Student: The target is a putative pre-16S rRNA nuclease from Pseudomonadota.

Target sequence: MTETLLGFDFGIRRIGIAVGNTLTGASRPLCVVASEPLAARWAAIAAVVAEWQPQRLVVGRPRHPDGAPLPVTPQCERFARQLEGRFGLPVELVDENFSSVEARSERAGAREGGKAGAPGPSRRVSAGEPIDAEAAAVILRQYLSSR

Starting minibinder: GLYFVMHNPDISARELERALERAYERAKRKGKLTAREMVKEVRKELGKDFDVELKKSNRIKVEGHEVLVILLELKRKKKKRKHPTRVIVVIILN

In silico complex, binder last:
Amino acid sequence: MTETLLGFDFGIRRIGIAVGNTLTGASRPLCVVASEPLAARWAAIAAVVAEWQPQRLVVGRPRHPDGAPLPVTPQCERFARQLEGRFGLPVELVDENFSSVEARSERAGAREGGKAGAPGPSRRVSAGEPIDAEAAAVILRQYLSSR
Amino acid sequence: GLYFVMHNPDISARELERALERAYERAKRKGKLTAREMVKEVRKELGKDFDVELKKSNRIKVEGHEVLVILLELKRKKKKRKHPTRVIVVIILN
């Protein structure tokens, strides 16, 4: 049976989302949503879930190579539980390799440290450059490959 | 506050933000923060270059706030694209 999946790359500022399916094993970046305020986060995620009607959700769980958690790891695990509670869908955690996590962290840091605009509560997704959504697509592809 | 998420962009994020903020402020001044009024005001901002279609809207309660969620499609006039730009607009009403 073909399932539509959403993959999530959770971050404290932004959450990347990707979509994929079990028929093709393909995944692609979809969008990035603001992590704060929580009302905006969950309203946006609910809208994405309603649009795509996935049967399963996937959340990346970053770790050190030796399996030790990163500071963000428990937040990703909490986010996965919140997804399951809010939407009633199965949620899978995918352990992310350290190299991919480190590369994404460097890109996020560079954008954060280099932007001249004021940080604000309203966050727009960068048009045509869904970098965090690409990370979500990698996470989802890892899940689809490991089944 | 006003937030948005854009898929398959055919407009810069800055231009979309400006249009949405102006539309929001006009709708707010009229006391009509509804999906229909927002679409009407967005069309005033973007309608010269884009067909703006309201696809769906919901008024929901999230994290103790009343939230208006609007799904729009934008299609640039005089340009053929297979996939329209989709915009999720999120307005926290209280």

Every structure here, and every gain, loss or tie, is a computational estimate rather than a measurement.

The first trial is V62I in the binder. What happens?

Tutor: Predicted affinity is about the same, so the starting design remains the reference, the best so far. On the binder's second strand, V62 rests against the target's helical residues A39, W42 and A43. Isoleucine reaches the same ones, so its extra carbon seems to add little.

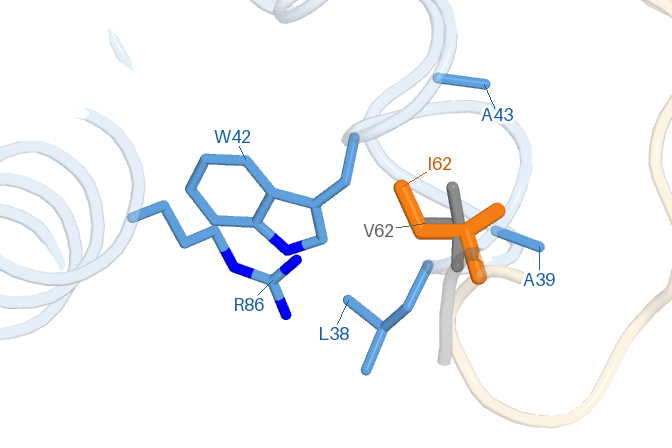
V62I beside target L38, A39, W42, A43 and R86, with the old side chain gray, the new one orange and the target's residues blue. These views use one predicted model apiece and draw its polar contacts as dashes; the discussion ignores those that don't recur across predictions.

Student: What about M6S/E63D/V90A?

Tutor: It comes out far behind in the prediction, with no reliable placement on the target. In the reference, binder M6 touches target A127 and binder V90 touches target A44. The binder's loop residue E63 lies against target L38, A39 and W42 and forms a salt bridge with target R86. All three replacements are shorter and might leave gaps, but their effects can't be separated.

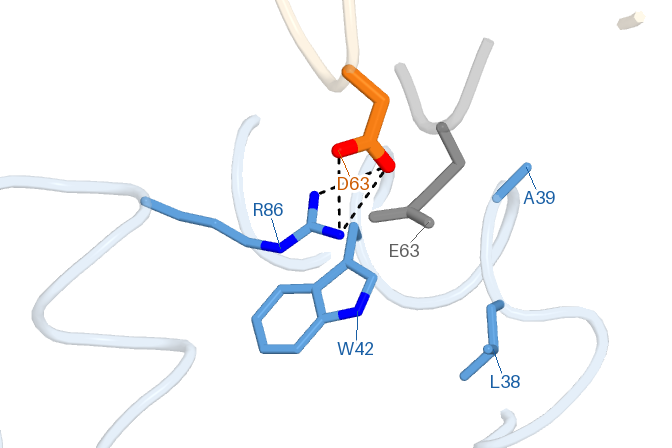
E63D with target L38, A39, W42 and R86.

Student: How does V62E fare?

Tutor: The modelled interaction gets stronger, and this becomes the reference. Glutamate keeps valine's contacts with target A39 and W42, gives up A43, and adds a salt bridge to target R86. That probably explains the gain: its carbon stem can still pack while its charged tip reaches the arginine. Elsewhere, binder I60 picks up target A43 and binder V90 picks up target A40, while binder E17 loses its salt bridge to target R124 and touches V125.

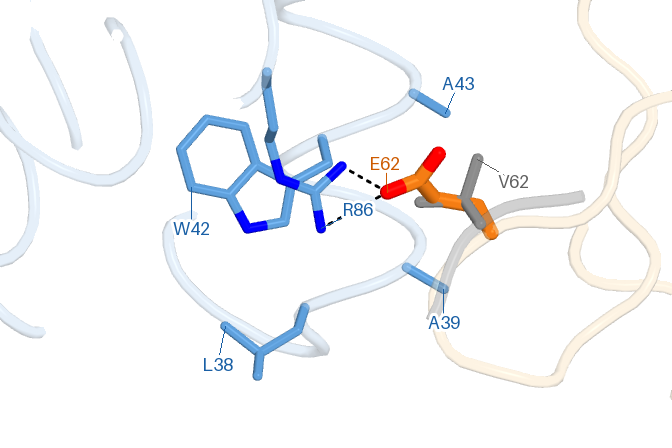
V62E with target L38, A39, W42, A43 and R86.

Student: With E62 in place, what does E66N do?

Tutor: The prediction hardly moves, and the reference stays. Position 66, on the binder's third strand, has no lasting contact with the target as either glutamate or asparagine, so its charge appears to matter little.

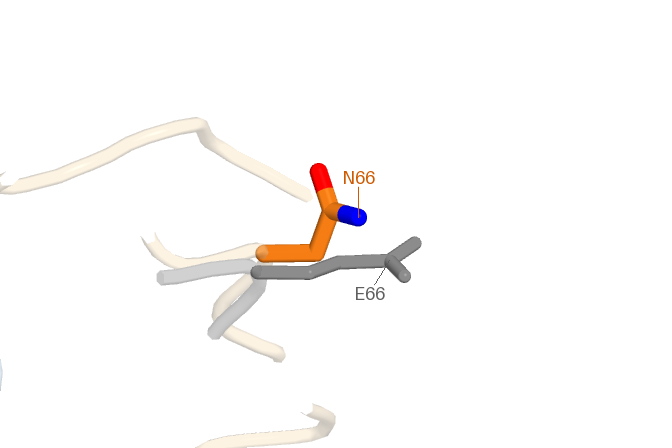
E66N, with no target residue close enough to be drawn.

Student: And E25D?

Tutor: It ties with the reference in silico and is not kept. This mutation shortens an acidic side chain in the binder's first helix, and neither version engages the target consistently.

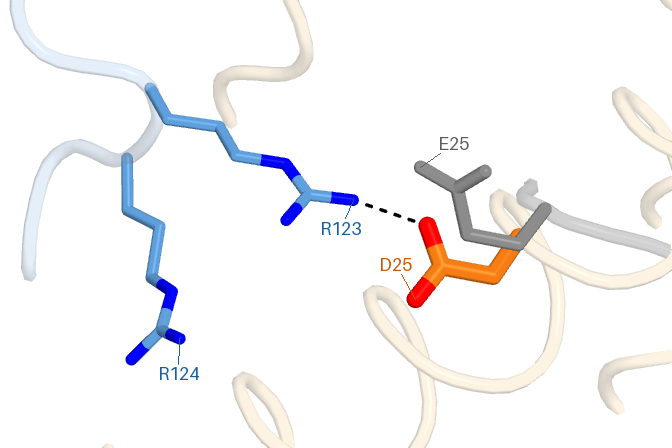
E25D with target R123 and R124.

Student: What comes of L2Y/I60Y/E62Y?

Tutor: Predicted affinity is much lower, and the complex has no trustworthy arrangement. In the reference, binder L2 only grazes target R124 and V125, but binder I60 sits on target A43 and binder E62 pairs with target R86. Tyrosine at 62 cannot make that salt bridge, and two new rings may crowd the target's helix. No single mutation can be blamed, though.

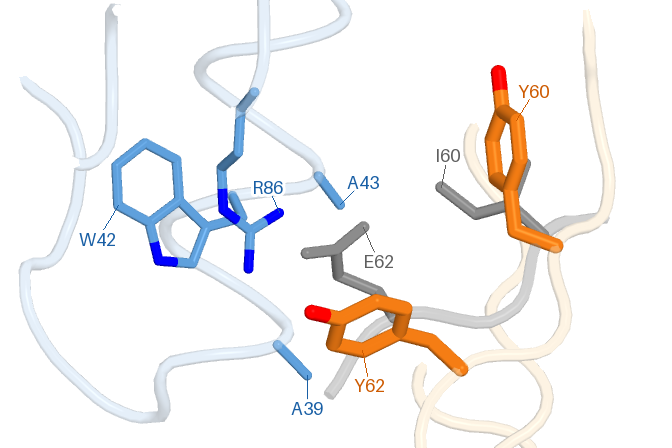
E62Y and I60Y, laid onto the reference's pose, with target A39, W42, A43 and R86.

Student: How about E17F?

Tutor: This one underperforms in silico. From the binder's first helix, E17 touches V125 in a target loop. Phenylalanine keeps that contact and adds target R123, so the contacts don't explain the decline. Touching more of the target need not improve a design.

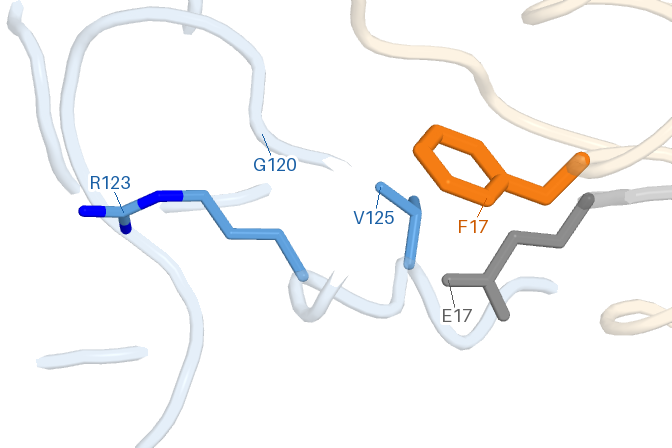
E17F with target G120, R123 and V125.

Student: Where does F4W/Y24M/E63N land?

Tutor: Behind the reference in the prediction. On the binder's first strand, F4 touches target V125 and A127, whereas tryptophan keeps only A127. Binder E17 loses target V125 too, and binder position 24 has no stable contact either way. Binder N63 still meets target L38 and A39, but loses W42 and the salt bridge to target R86. Replacing that acid with a neutral amide is a plausible cause, although the trial doesn't isolate it.

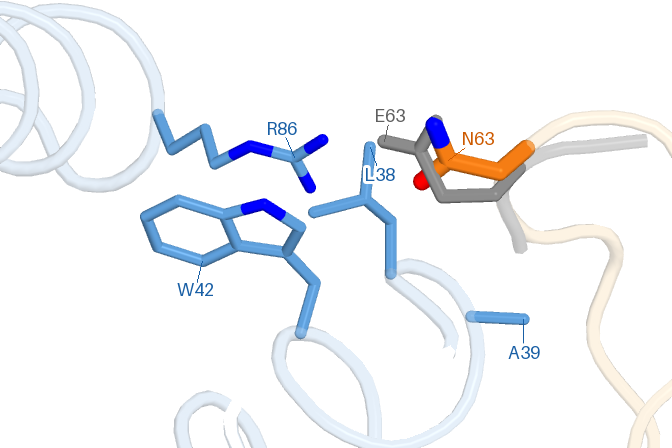
E63N with target L38, A39, W42 and R86.

Student: What does Y3W/I60F/E62D give?

Tutor: A much weaker modelled interaction, with no dependable binding position. In the reference, binder Y3 lies against target P37 and A40, and binder I60 against target A43. Bulkier replacements may not fit there. Aspartate at binder position 62 keeps the charge but is a carbon shorter, so it may struggle to reach target R86. Any of these could contribute.

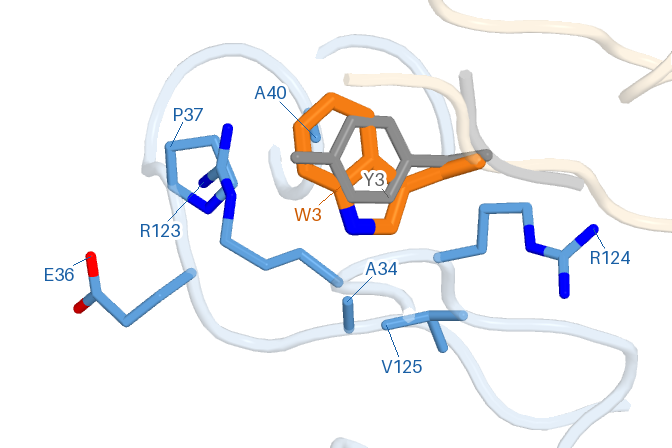
Y3W with target A34, E36, P37, A40, R123, R124 and V125.

Student: And F4R/V5I/E62D?

Tutor: It underperforms badly in silico, and its placement is too uncertain to read new contacts. The mutations put a charge where binder F4 meets nonpolar target V125 and A127, enlarge binder V5 where it rests on target C31, and shorten the acid facing target R86. E62D appears in both this trial and the previous one, which makes it suspect, but each time it has company.

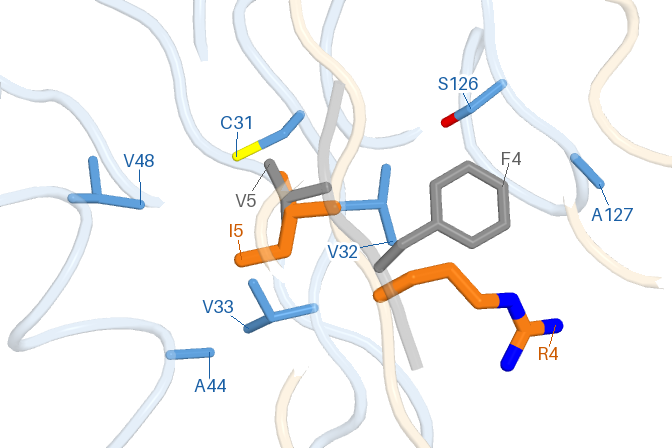
V5I and F4R with target C31, V32, V33, A44, V48, S126 and A127.

Student: What does Y3I do alone?

Tutor: Predicted affinity is far lower. Tyrosine on the binder's first strand covers target P37 and A40, while isoleucine holds only A40. Binder F4 and E17 also both lose target V125, and a new contact between binder E62 and target A43 doesn't compensate. Aromatic rings often pack well against proline, so the lost P37 contact is a likely reason. Here the single mutation is enough to cause the drop.

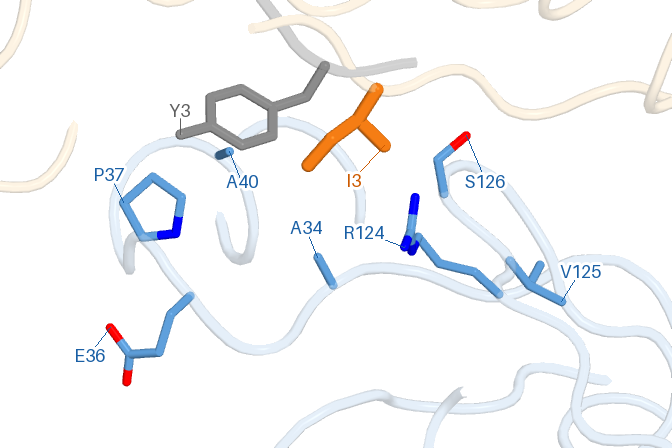
Y3I with target A34, E36, P37, A40, R124, V125 and S126.

Student: And within L2E/Y3I/I88V?

Tutor: The combination comes out well behind in the prediction, a large loss, and the binder shifts on the target. Binder I3 now sits away from target P37 and A40, touching V125 and making a backbone hydrogen bond with R124. Binder E2 lies against target R124, which leucine only brushed. On the binder's fourth strand, V88 scarcely reaches target A47, where isoleucine packed.

Binder F4 moves from target V125 to A34 and A40, binder M6 takes over target C31 from V5, and binder H7 loses target L30. Since Y3I is so costly alone, the other two mutations are hard to judge.

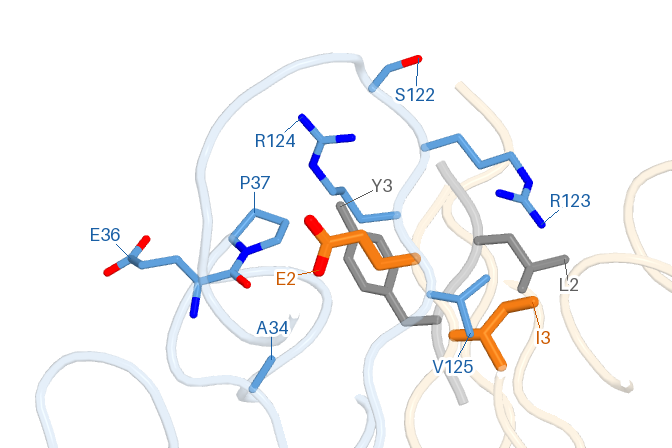
Y3I and L2E with target A34, E36, P37, S122, R123, R124 and V125.

Student: What happens with H7I/N58E/H83R?

Tutor: It outperforms the reference in silico and takes its place, carrying E62 along. On the binder's first strand, H7 touches target L30 and C31, while isoleucine touches C31 and W52. A nonpolar side chain should suit that cysteine and tryptophan. Binder positions 58, on the second strand, and 83, in a loop, have no persistent target contact before or after. H7I is thus the likeliest contributor, but the gain belongs to the three together.

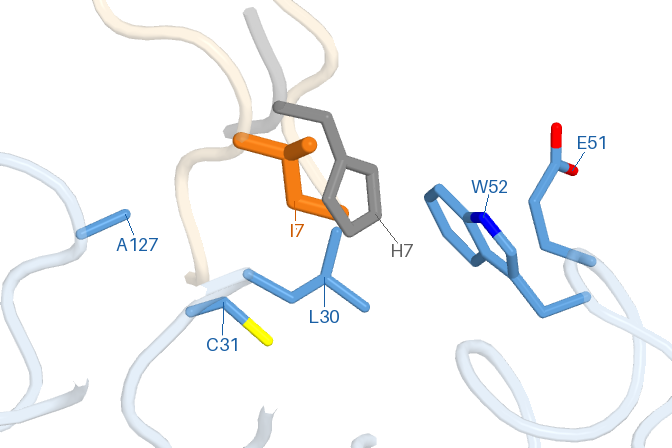
H7I with target L30, C31, E51, W52 and A127.

Student: From there, what does E17A do?

Tutor: Predicted affinity is essentially unchanged, and the reference stands. Binder E17 by now only skims target S122, and alanine touches target V125. The acid seems dispensable, which suggests that the trouble with E17F is its bulk, although that comparison uses an earlier reference.

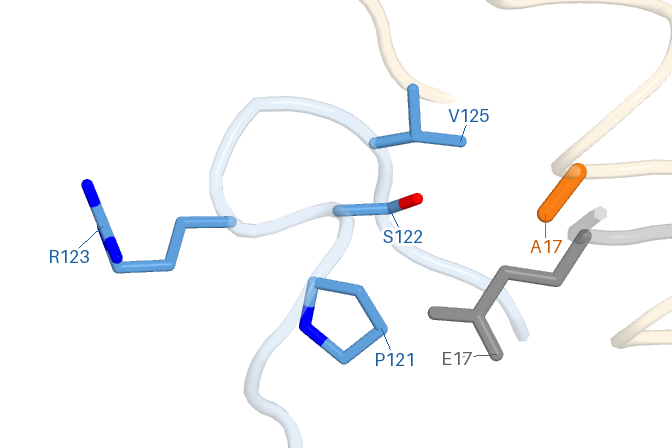
E17A with target P121, S122, R123 and V125.

Student: How does E21W/E63H/V90N do?

Tutor: The modelled interaction gets far weaker, and no convincing complex emerges. Binder E21, in the first helix, has no regular target contact in the reference. E63H, however, removes an acid paired with target R86, and V90N puts a polar amide where valine sits on target A40, A43 and A44. Alanine side chains offer an amide no hydrogen bonds. Both mutations look unfavorable, but neither is tested alone.

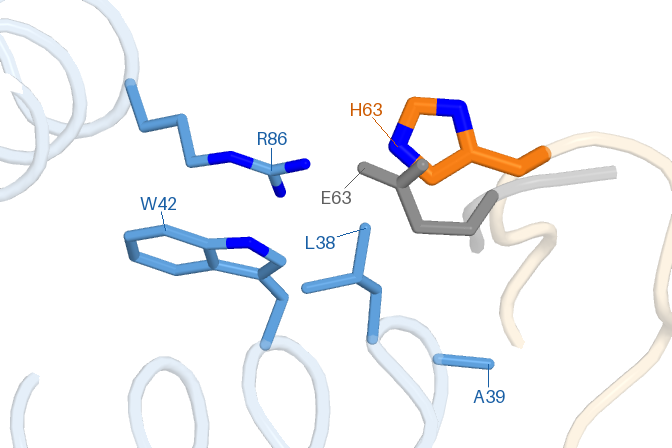
E63H, laid onto the reference's pose, with target L38, A39, W42 and R86.

Student: And L2I?

Tutor: It comes out level in the prediction and is not kept. At the start of the binder's first strand, neither leucine nor isoleucine holds a contact with the target. Binder I7 gains target L30, with no evident benefit.

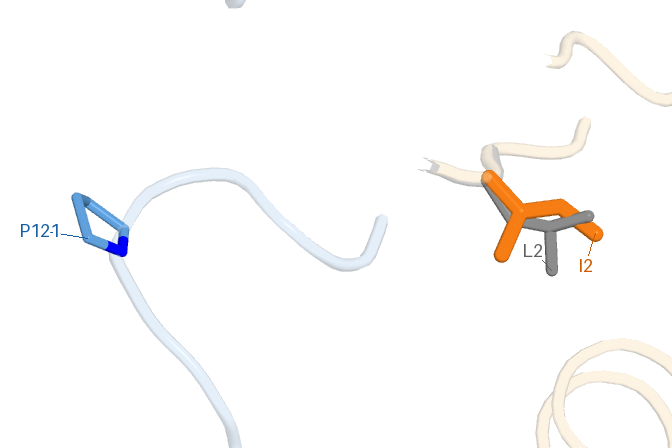
L2I with target P121.

Student: Which design is best overall?

Tutor: The one carrying H7I/N58E/V62E/H83R. It comes out far ahead of the start in the prediction, and its interface is modelled with confidence.

Final sequence: GLYFVMINPDISARELERALERAYERAKRKGKLTAREMVKEVRKELGKDFDVELKKSERIKEEGHEVLVILLELKRKKKKRKRPTRVIVVIILN

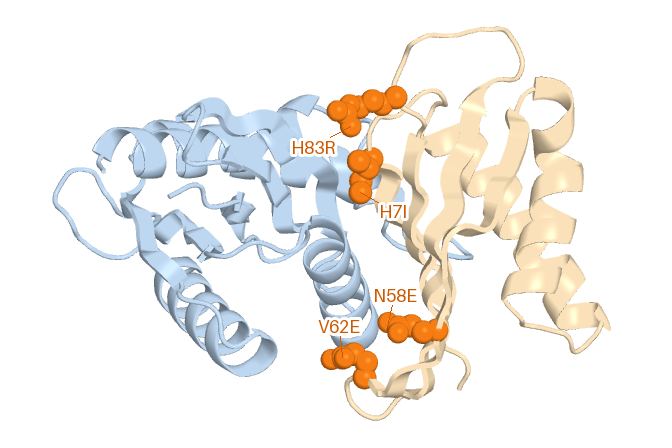
The whole final complex, with the target pale blue, the binder pale orange and the side chains that differ from the start as orange spheres.

Student: So what does this target want from a binder?

Tutor: The predictions favor a largely nonpolar sheet laid against the target's alanine-rich helix. Binder I60 covers target A43, I88 covers A47, V90 covers A40, A43 and A44, and H65 and I92 meet A39. Along the binder's first strand, they favor tyrosine at 3 against target P37 and A40, with aliphatic V5 against target C31 and V33, and I7 against target C31 and W52.

They also favor glutamates at binder positions 62 and 63, both packing on target A39 and W42 and pairing with target R86. The binder's own R86 makes a further salt bridge with target E51, though no trial varies it.

The clearest things to avoid are isoleucine at binder position 3 and phenylalanine at 17. With less certainty, since the mutations come in groups, the predictions disfavor shortening or neutralizing the acids at 62 and 63, an aromatic ring at 60, and a smaller or polar residue at 90. Modest swaps at binder positions 2, 25 and 66, which lack firm contacts, leave predicted affinity about where it is.